# Fitting a minibinder to a peptidase C39 domain

A surface that mixes lysines and asparagines with leucines and isoleucines poses a double problem. A binder has to cover the hydrophobic side chains while giving nearby polar groups either a partner or access to water. Such a site lies on the target here, a peptidase C39 domain-containing protein from Pseudomonadota.

Target sequence: MSKLINVPYIKQPKGTAKCGAACAAMIVKHYSNVRVDLDDVWNAISDISPEQGRKYCRTYKIGAYLTSQHFDCVTVRYSSLKDLLEFCNVNGVAPIINHKSFDNPTGGHFSVVKNISAGNVLINDPENKKRISVTLSDLERMAIRGGKLDEVGGNTAIIPIFDKFTLTTRKCLSCENEINTSFTNAINSAFKKNVVEAELCQSCDVFNTLK

Starting minibinder, 64 residues: SDDDWYSAADLAVFEDVVRREYGPDFPNAGILALLDSQGLDDLTPEELAEYRAWKEKNRARFSS

Modelled complex:
């Protein structure tokens, strides 16, 4: 039986790149009942482009920010959006999904997923409050990576796991900081296949593939 | 769009999900409350009363 994880909606300011900050703020509000300042979140998750001199969102910093807010949070590359979303739903977890914007498909975007049922997905799209449902097929199409398995972006989810799973860790192959593997172990065991294929190090931005 | 309301198709999906969880008698005022990111703040007094009456009738099923 699917559940509505009714994450409160927080819009991004119009014309901004703050979709990831809005999604993180929605997660904090839902699970901690604390309203964080969107600009503080944005400062924590963005870097300045050396080429253009403007700020842009770093996906690995979204998970790092949520972890800093005491939400044991992981960032994963998945092979099946359906299986990922169903597992999150059963466990009461609302993931943040990276996908192309439905309003501007040349741009990257983030939405919070609140439910999956019968081929439909309920979302909070910080760019468009009225887009409350998309088909799973459409979300899969917008969330797929650009065709190379080693690319960052697409097929990526940020998952606030709290203490819902037995803690397991491994060391990042690049920086040796710890990576929380509890979600990966739980979901891959439940489906008896690699629904999660890699874990993003939230310290150094390197995907660590599974063996 | 200029209409500023949700599409009928999206609402049907949302209502189906909610009523599978809370029961087929879950009131329209409750649907409105769950759609609104601030919960009950945008309900009219009549809608709020309807939702609270439903909650009282169903309090054994409903976490506070």
């Amino acid at each position: 039986m699917s559940k509505l994880i009714n994450v409160p909606y927080i819009k991004q300011p119009k014309g901004t790149a703050k979709c990831g900050a809005a999604c993180a703020a929605m997660i904090v509000k839902h699970y901690s009942n604390v309203r964080v300042d969107l600009d503080d979140v944005w400062n924590a998750i963005s870097d300045i482009s050396p080429e253009q001199g403007r700020k842009y969102c770093r996906t690995y910093k979204i998970g790092a920010y949520l972890t800093s807010q005491h939400f044991d949070c992981v960032t994963v590359r998945y092979s099946s959006l359906k299986d990922l979303l169903e597992f999150c739903n059963v466990n009461g977890v609302a993931p943040i999904i990276n996908h192309k914007s439905f309003d501007n498909p040349t741009g990257g975007h983030f939405s919070v997923v609140k439910n999956i049922s019968a081929g439909n997905v309920l979302i909070n799209d910080p760019e468009n409050k009225k887009r409350i449902s998309v088909t799973l097929s459409d979300l899969e199409r917008m969330a797929i990576r650009g065709g190379k398995l080693d690319e960052v972006g697409g097929n990526t989810a940020i998952i606030p796991i709290f203490d819902k799973f037995t803690l397991t860790t491994r060391k990042c192959l690049s920086c040796e900081n710890e990576i929380n593997t509890s979600f990966t172990n739980a979901i891959n065991s439940a489906f008896k296949k690699n629904v999660v294929e890699a874990e993003l190090c939230q310290s150094c931005d390197v995907f660590n593939t599974l063996k | 769009s200029d209409d500023d309301w949700y599409s009928a198709a999206d609402l049907a999906v949302f209502e189906d999900v909610v009523r599978r969880e809370y029961g087929p008698d879950f009131p329209n005022a409750g649907i409105l409350a769950l759609l609104d990111s601030q919960g009950l703040d945008d309900l009219t007094p009549e809608e709020l009363a309807e939702y609270r009456a439903w909650k009282e009738k169903n309090r054994a099923r409903f976490s506070s």

All structures and shifts in binding described here come from computation, and none has been checked by experiment. Each candidate is made from, and compared with, the best design so far, called the parent.

## Q38I

Following Q38I, the binder is predicted to bind more strongly. Gln38, in its second helix, has no lasting target contact, whereas Ile38 rests against target Tyr9 and forms a backbone-to-backbone hydrogen bond with it. A hydrophobic side chain beside the ring may help align the two backbones. Binder Trp5, Asp42 and Leu43 also gain contacts with target lysines. This candidate becomes the parent.

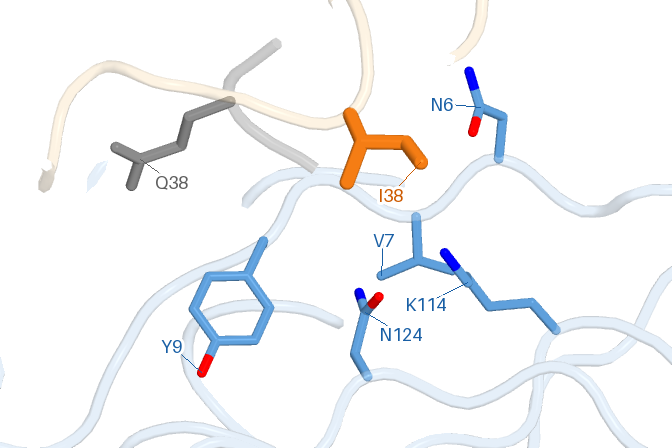
Q38I near target Asn6, Val7 and Tyr9, with the old binder laid onto the new pose, the old side chain gray, the new one orange and target residues blue. Each close-up shows one of several predicted models, with close polar atoms joined by dashes; a bond that most other predictions lack is treated as absent in the text.

## V17N

The next mutation is V17N, and the predicted outcome is a steep decline in binding. In the parent's first helix, Val17 sits against target Asn115 and Leu122. The asparagine candidate cannot be placed reliably, plausibly because a polar amide is a poor partner for leucine. Valine stays.

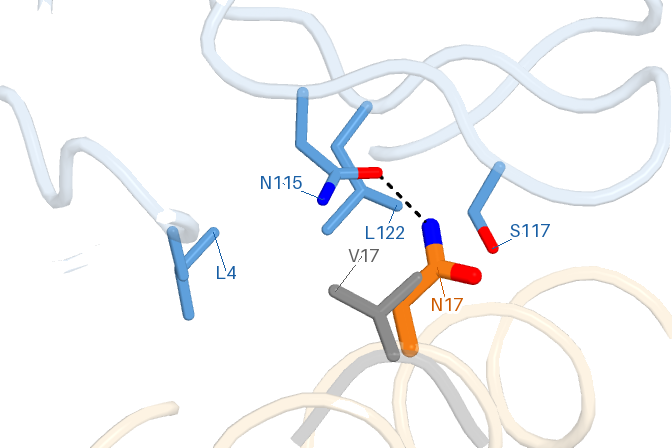
V17N among target Leu4, Asn115, Ser117 and Leu122.

## V13M

After V13M, the binder is expected to lose affinity. Its Val13, one helical turn from Val17, touches target Asn120 and Ser133. Methionine is longer and more flexible and may not fit there, though no dependable pose is available to show this.

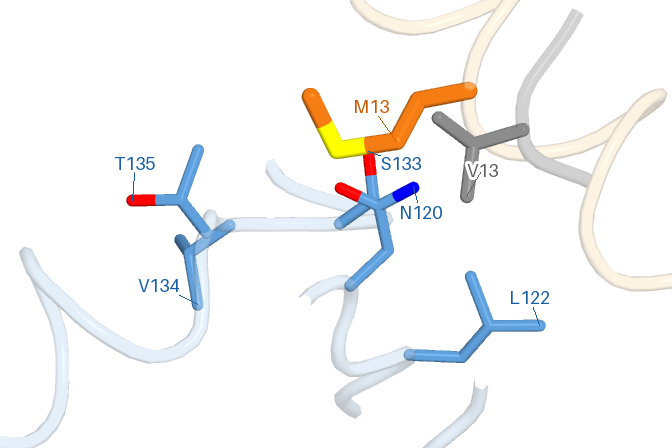
V13M beside target Asn120, Leu122 and Ser133.

## Y6H and D42N

With Y6H and D42N, the modelled binding is far looser. In the parent, loop residue Tyr6 lies against target Lys130 and Ile132, while Asp42 hydrogen-bonds with target Lys11. The pair shrinks an aromatic ring and removes a negative charge beside a lysine. Either could matter, and the new geometry is uncertain.

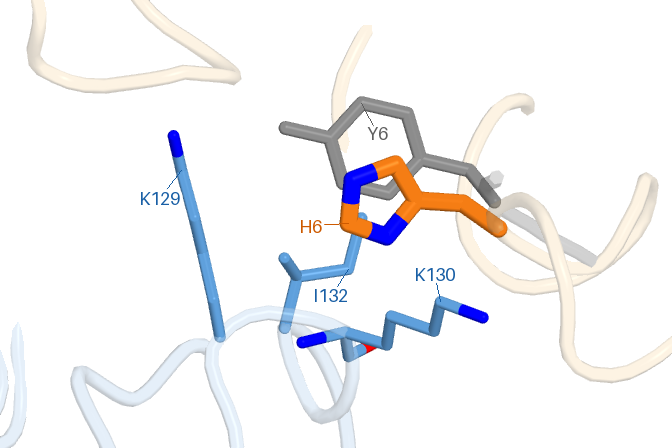
Y6H near target Lys129, Lys130 and Ile132.

## W5F and I38Q

Following W5F and I38Q, the binder is computed to bind more weakly, with no well-defined placement. The parent's Trp5, in a loop, leans on target Lys129 and Lys130, and its Ile38 engages target Tyr9. Undoing the earlier gain at position 38 could explain the loss, so this says little about phenylalanine.

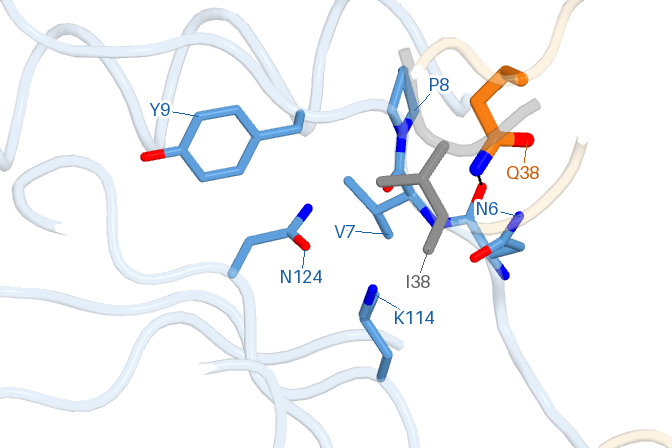
I38Q near target Asn6, Pro8 and Tyr9.

## D10G and E21K

Two mutations enter the first helix, D10G and E21K, and predicted binding falls sharply. The parent's Asp10 touches target Ile132 and Ser133, while its Glu21 meets target Lys3 and hydrogen-bonds to the backbone of target Leu4. Glycine may loosen the helix, and lysine may repel target Lys3, but the complex is too uncertain to tell.

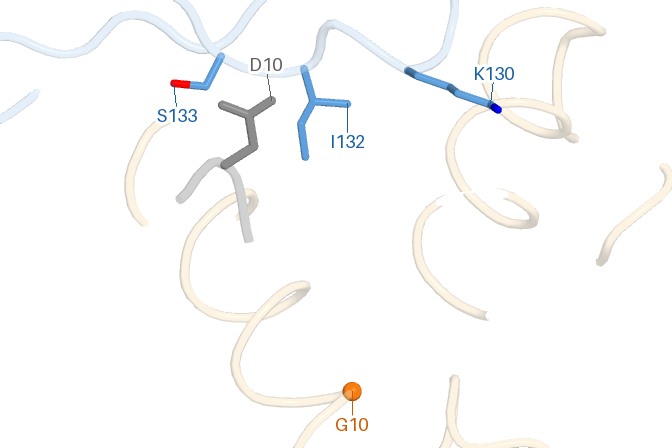
D10G near target Lys130, Ile132 and Ser133, with the candidate laid onto the parent's pose.

## E21M and E47Q

After E21M and E47Q, a large loss in affinity is expected. Methionine cannot reproduce the hydrogen bond of binder Glu21, and glutamine cannot keep the salt bridge from binder Glu47, in the third helix, to target Lys11. No trustworthy pose emerges, and the two effects cannot be separated.

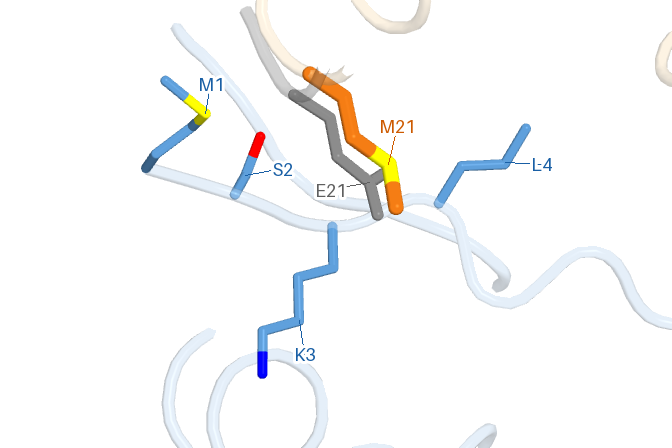
E21M beside target Met1, Ser2, Lys3 and Leu4.

## E21D and E50K

With E21D and E50K, the binder is predicted to bind more loosely. Aspartate keeps the charge of binder Glu21 but may fall short of the target's Leu4 backbone. Binder Glu50, in the third helix, only grazes target Lys130, yet a lysine there could be repelled. Both ideas remain guesses without a settled pose. The parent still carries only Q38I.

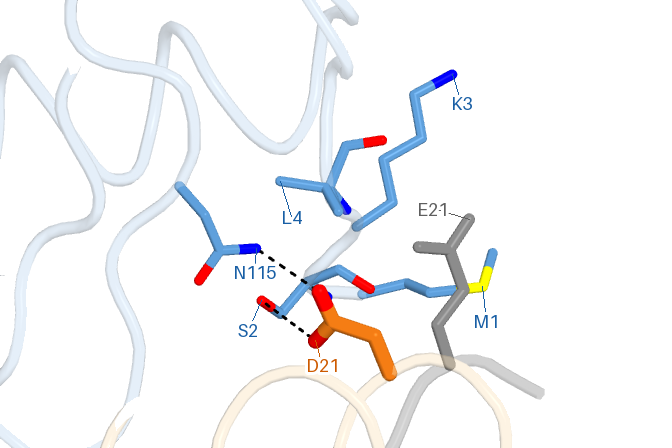
E21D near target Lys3, Leu4 and Asn115.

## V17I

Following V17I, computed binding is stronger. Binder Ile17 keeps valine's contacts with target Asn115 and Leu122 and also reaches Ser117. Taken with V17N, this suggests that the spot favors a branched hydrophobic side chain and has room for another carbon. Hydrogen bonds shift too: binder Asp10 gains one to target Ser133, binder Glu21 switches from target Leu4 to Asn115, and binder Ile38 loses its bond with target Tyr9. V17I is carried forward.

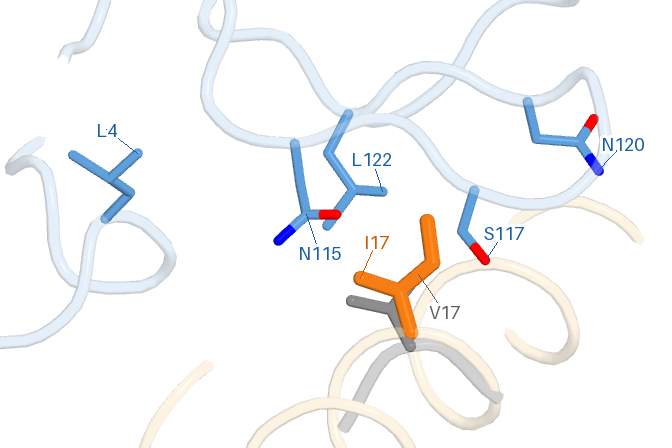
V17I among target Asn115, Ser117 and Leu122.

## W5Y

The binder now receives W5Y, and the predicted outcome is a decline. Its Tyr5 touches target Lys130 as tryptophan does, so the local contacts do not explain the result. Farther away, hydrogen bonds from binder Arg20 to target Ser117 and from binder Tyr22 to target Asn6 disappear.

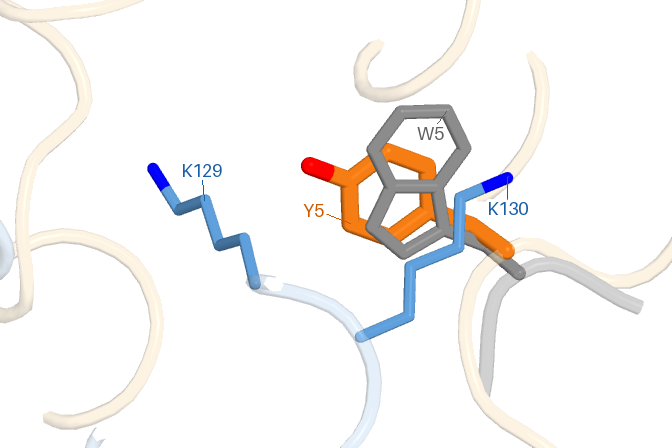
W5Y beside target Lys129 and Lys130.

## V13A

After V13A, expected affinity drops far below the parent's. Binder Ala13 still touches target Asn120 but no longer reaches Ser133, and binder Asp10 loses contact with target Ile132. Since both smaller alanine and longer methionine fare worse, valine's compact, branched shape seems well matched to this space.

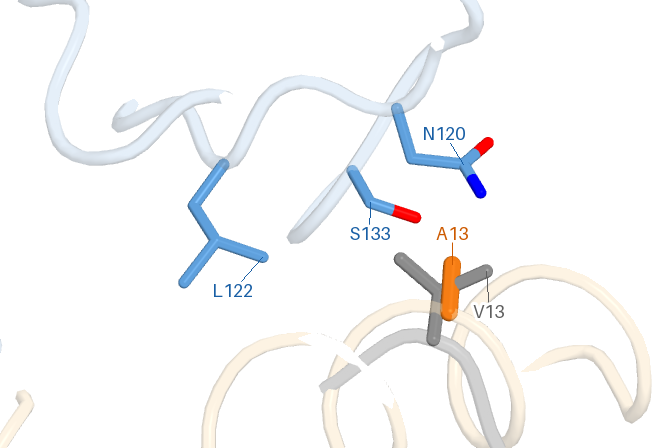
V13A near target Asn120, Leu122 and Ser133.

## G39Y and L43M

With G39Y and L43M, the modelled binding is tighter. Gly39, in the binder's second helix, offers only a backbone hydrogen bond to target Lys129, whereas Tyr39 lies against target Tyr9, Lys129 and Ile132. In the following binder loop, Leu43 rests on target Lys129, while Met43 merely brushes it and Lys11. The added ring is a plausible source of the gain, but neither mutation is tested alone. Both join the parent.

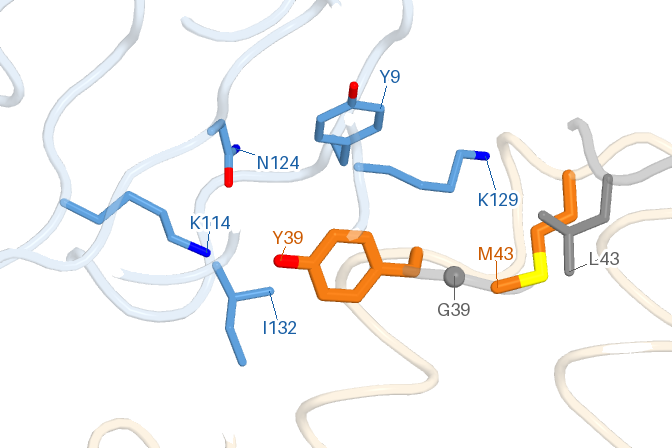
G39Y and L43M near target Tyr9, Lys129 and Ile132.

## W5F and S37E

Following W5F and S37E, the binder is predicted to bind more strongly. Its Phe5 only skims target Lys130, where tryptophan contacts both Lys129 and Lys130. In its second helix, Glu37 turns serine's faint contact with target Asn6 into a hydrogen bond, perhaps through its longer reach. Binder Val18 and Tyr22 also settle onto target Leu4, while binder Glu21 loses a salt bridge to target Lys3. The credit cannot be divided, and both mutations are kept.

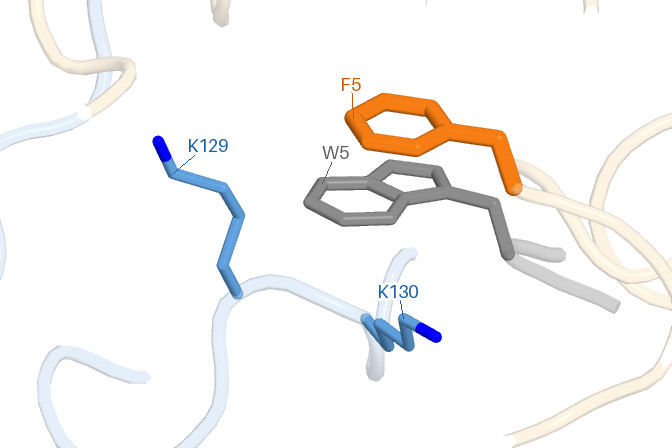
W5F beside target Lys129 and Lys130.

## L34I and E47R

This candidate combines L34I and E47R, and the computed result is a large decline, with no convincing pose. Leu34, in the parent's second helix, touches target Leu4 and hydrogen-bonds through its backbone to target Asn6. Binder Glu47 now pairs with target Lys129. Arginine would turn that attraction into repulsion, and isoleucine's different branching may disturb packing.

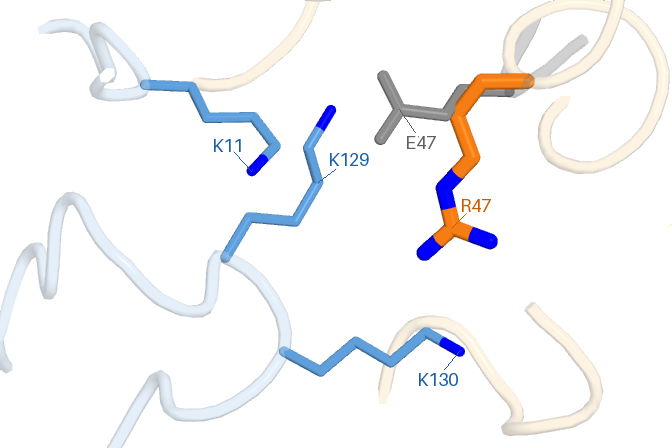
E47R near target Lys11, Lys129 and Lys130.

## D41N

After D41N, the binder is expected to show a marked loss in affinity. Asp41, in its second helix, forms a salt bridge with target Lys29. Neutral Asn41 instead hydrogen-bonds with target Tyr9 and Arg35, while binder Asp42 loses its salt bridge to target Lys129. Because size hardly changes, charge appears to matter here.

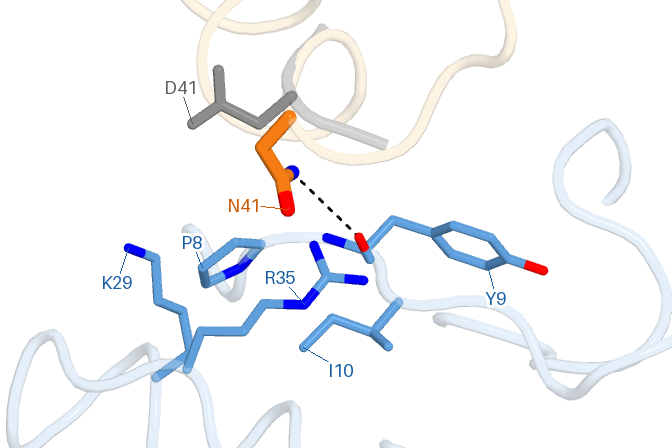
D41N among target Tyr9, Lys29 and Arg35.

## D41E

With D41E, predicted binding is looser. Binder Glu41 retains the salt bridge to target Lys29, but binder Val18 loses contact with target Leu4, and binder Tyr22 and Leu34 lose hydrogen bonds to target Leu4 and Asn6, respectively. Keeping the charge may soften the loss relative to asparagine, while the extra length may nudge the binder out of position. Aspartate stays.

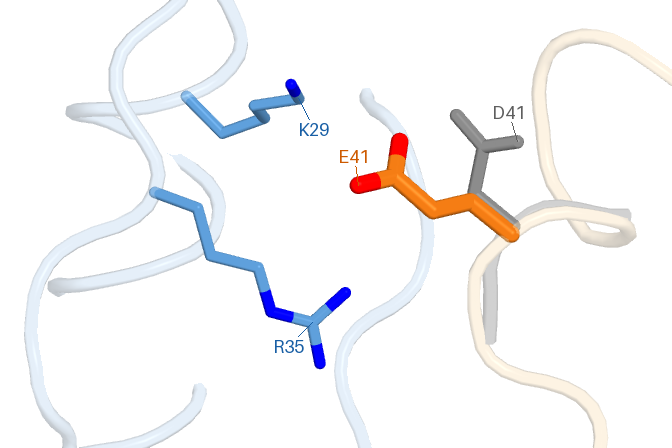
D41E beside target Lys29 and Arg35.

## The resulting design

The best design overall carries W5F, V17I, S37E, Q38I, G39Y and L43M. It is predicted to bind far better than the starting design, and its interface is modelled with confidence.

Final sequence: SDDDFYSAADLAVFEDIVRREYGPDFPNAGILALLDEIYLDDMTPEELAEYRAWKEKNRARFSS

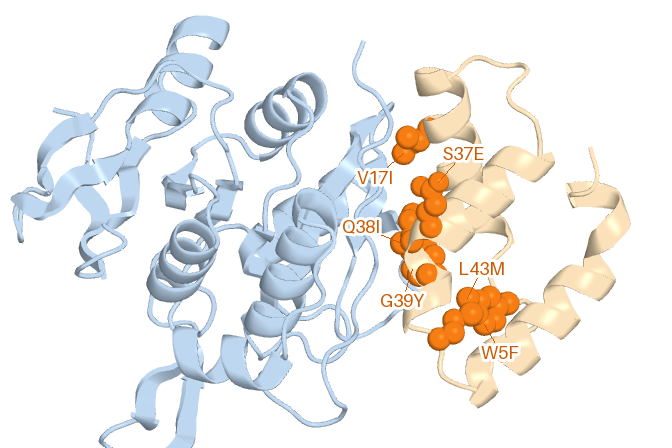
The final complex, with the target pale blue, the binder pale orange and side chains that differ from the start as orange spheres.

## What this target wants from a binder

On the binder's first helix, the predictions favor branched hydrophobic side chains of closely matched size: Val13 against target Asn120 and Ser133, and Ile17 against target Asn115, Ser117 and Leu122. Binder Phe14, Val18 and Tyr22 extend this face over target Leu122 and Leu4.

On the second helix, they favor Ile38 against target Tyr9 and a short acid, Asp41, opposite target Lys29. An aromatic Tyr39 and a hydrogen-bonding Glu37 also appear suitable, though each arrives with another mutation. Binder Asp42 and Glu47 complete the charged edge, both pairing with target Lys129, and Asp42 also with target Lys11 and Arg35.

The predictions argue against alanine or methionine at binder position 13, asparagine at 17, tyrosine at 5, and neutralizing or lengthening Asp41. Every candidate that removes an acidic charge fares worse, although only D41N isolates such a change, so the cautious choice is to keep the acids that face this target's lysines.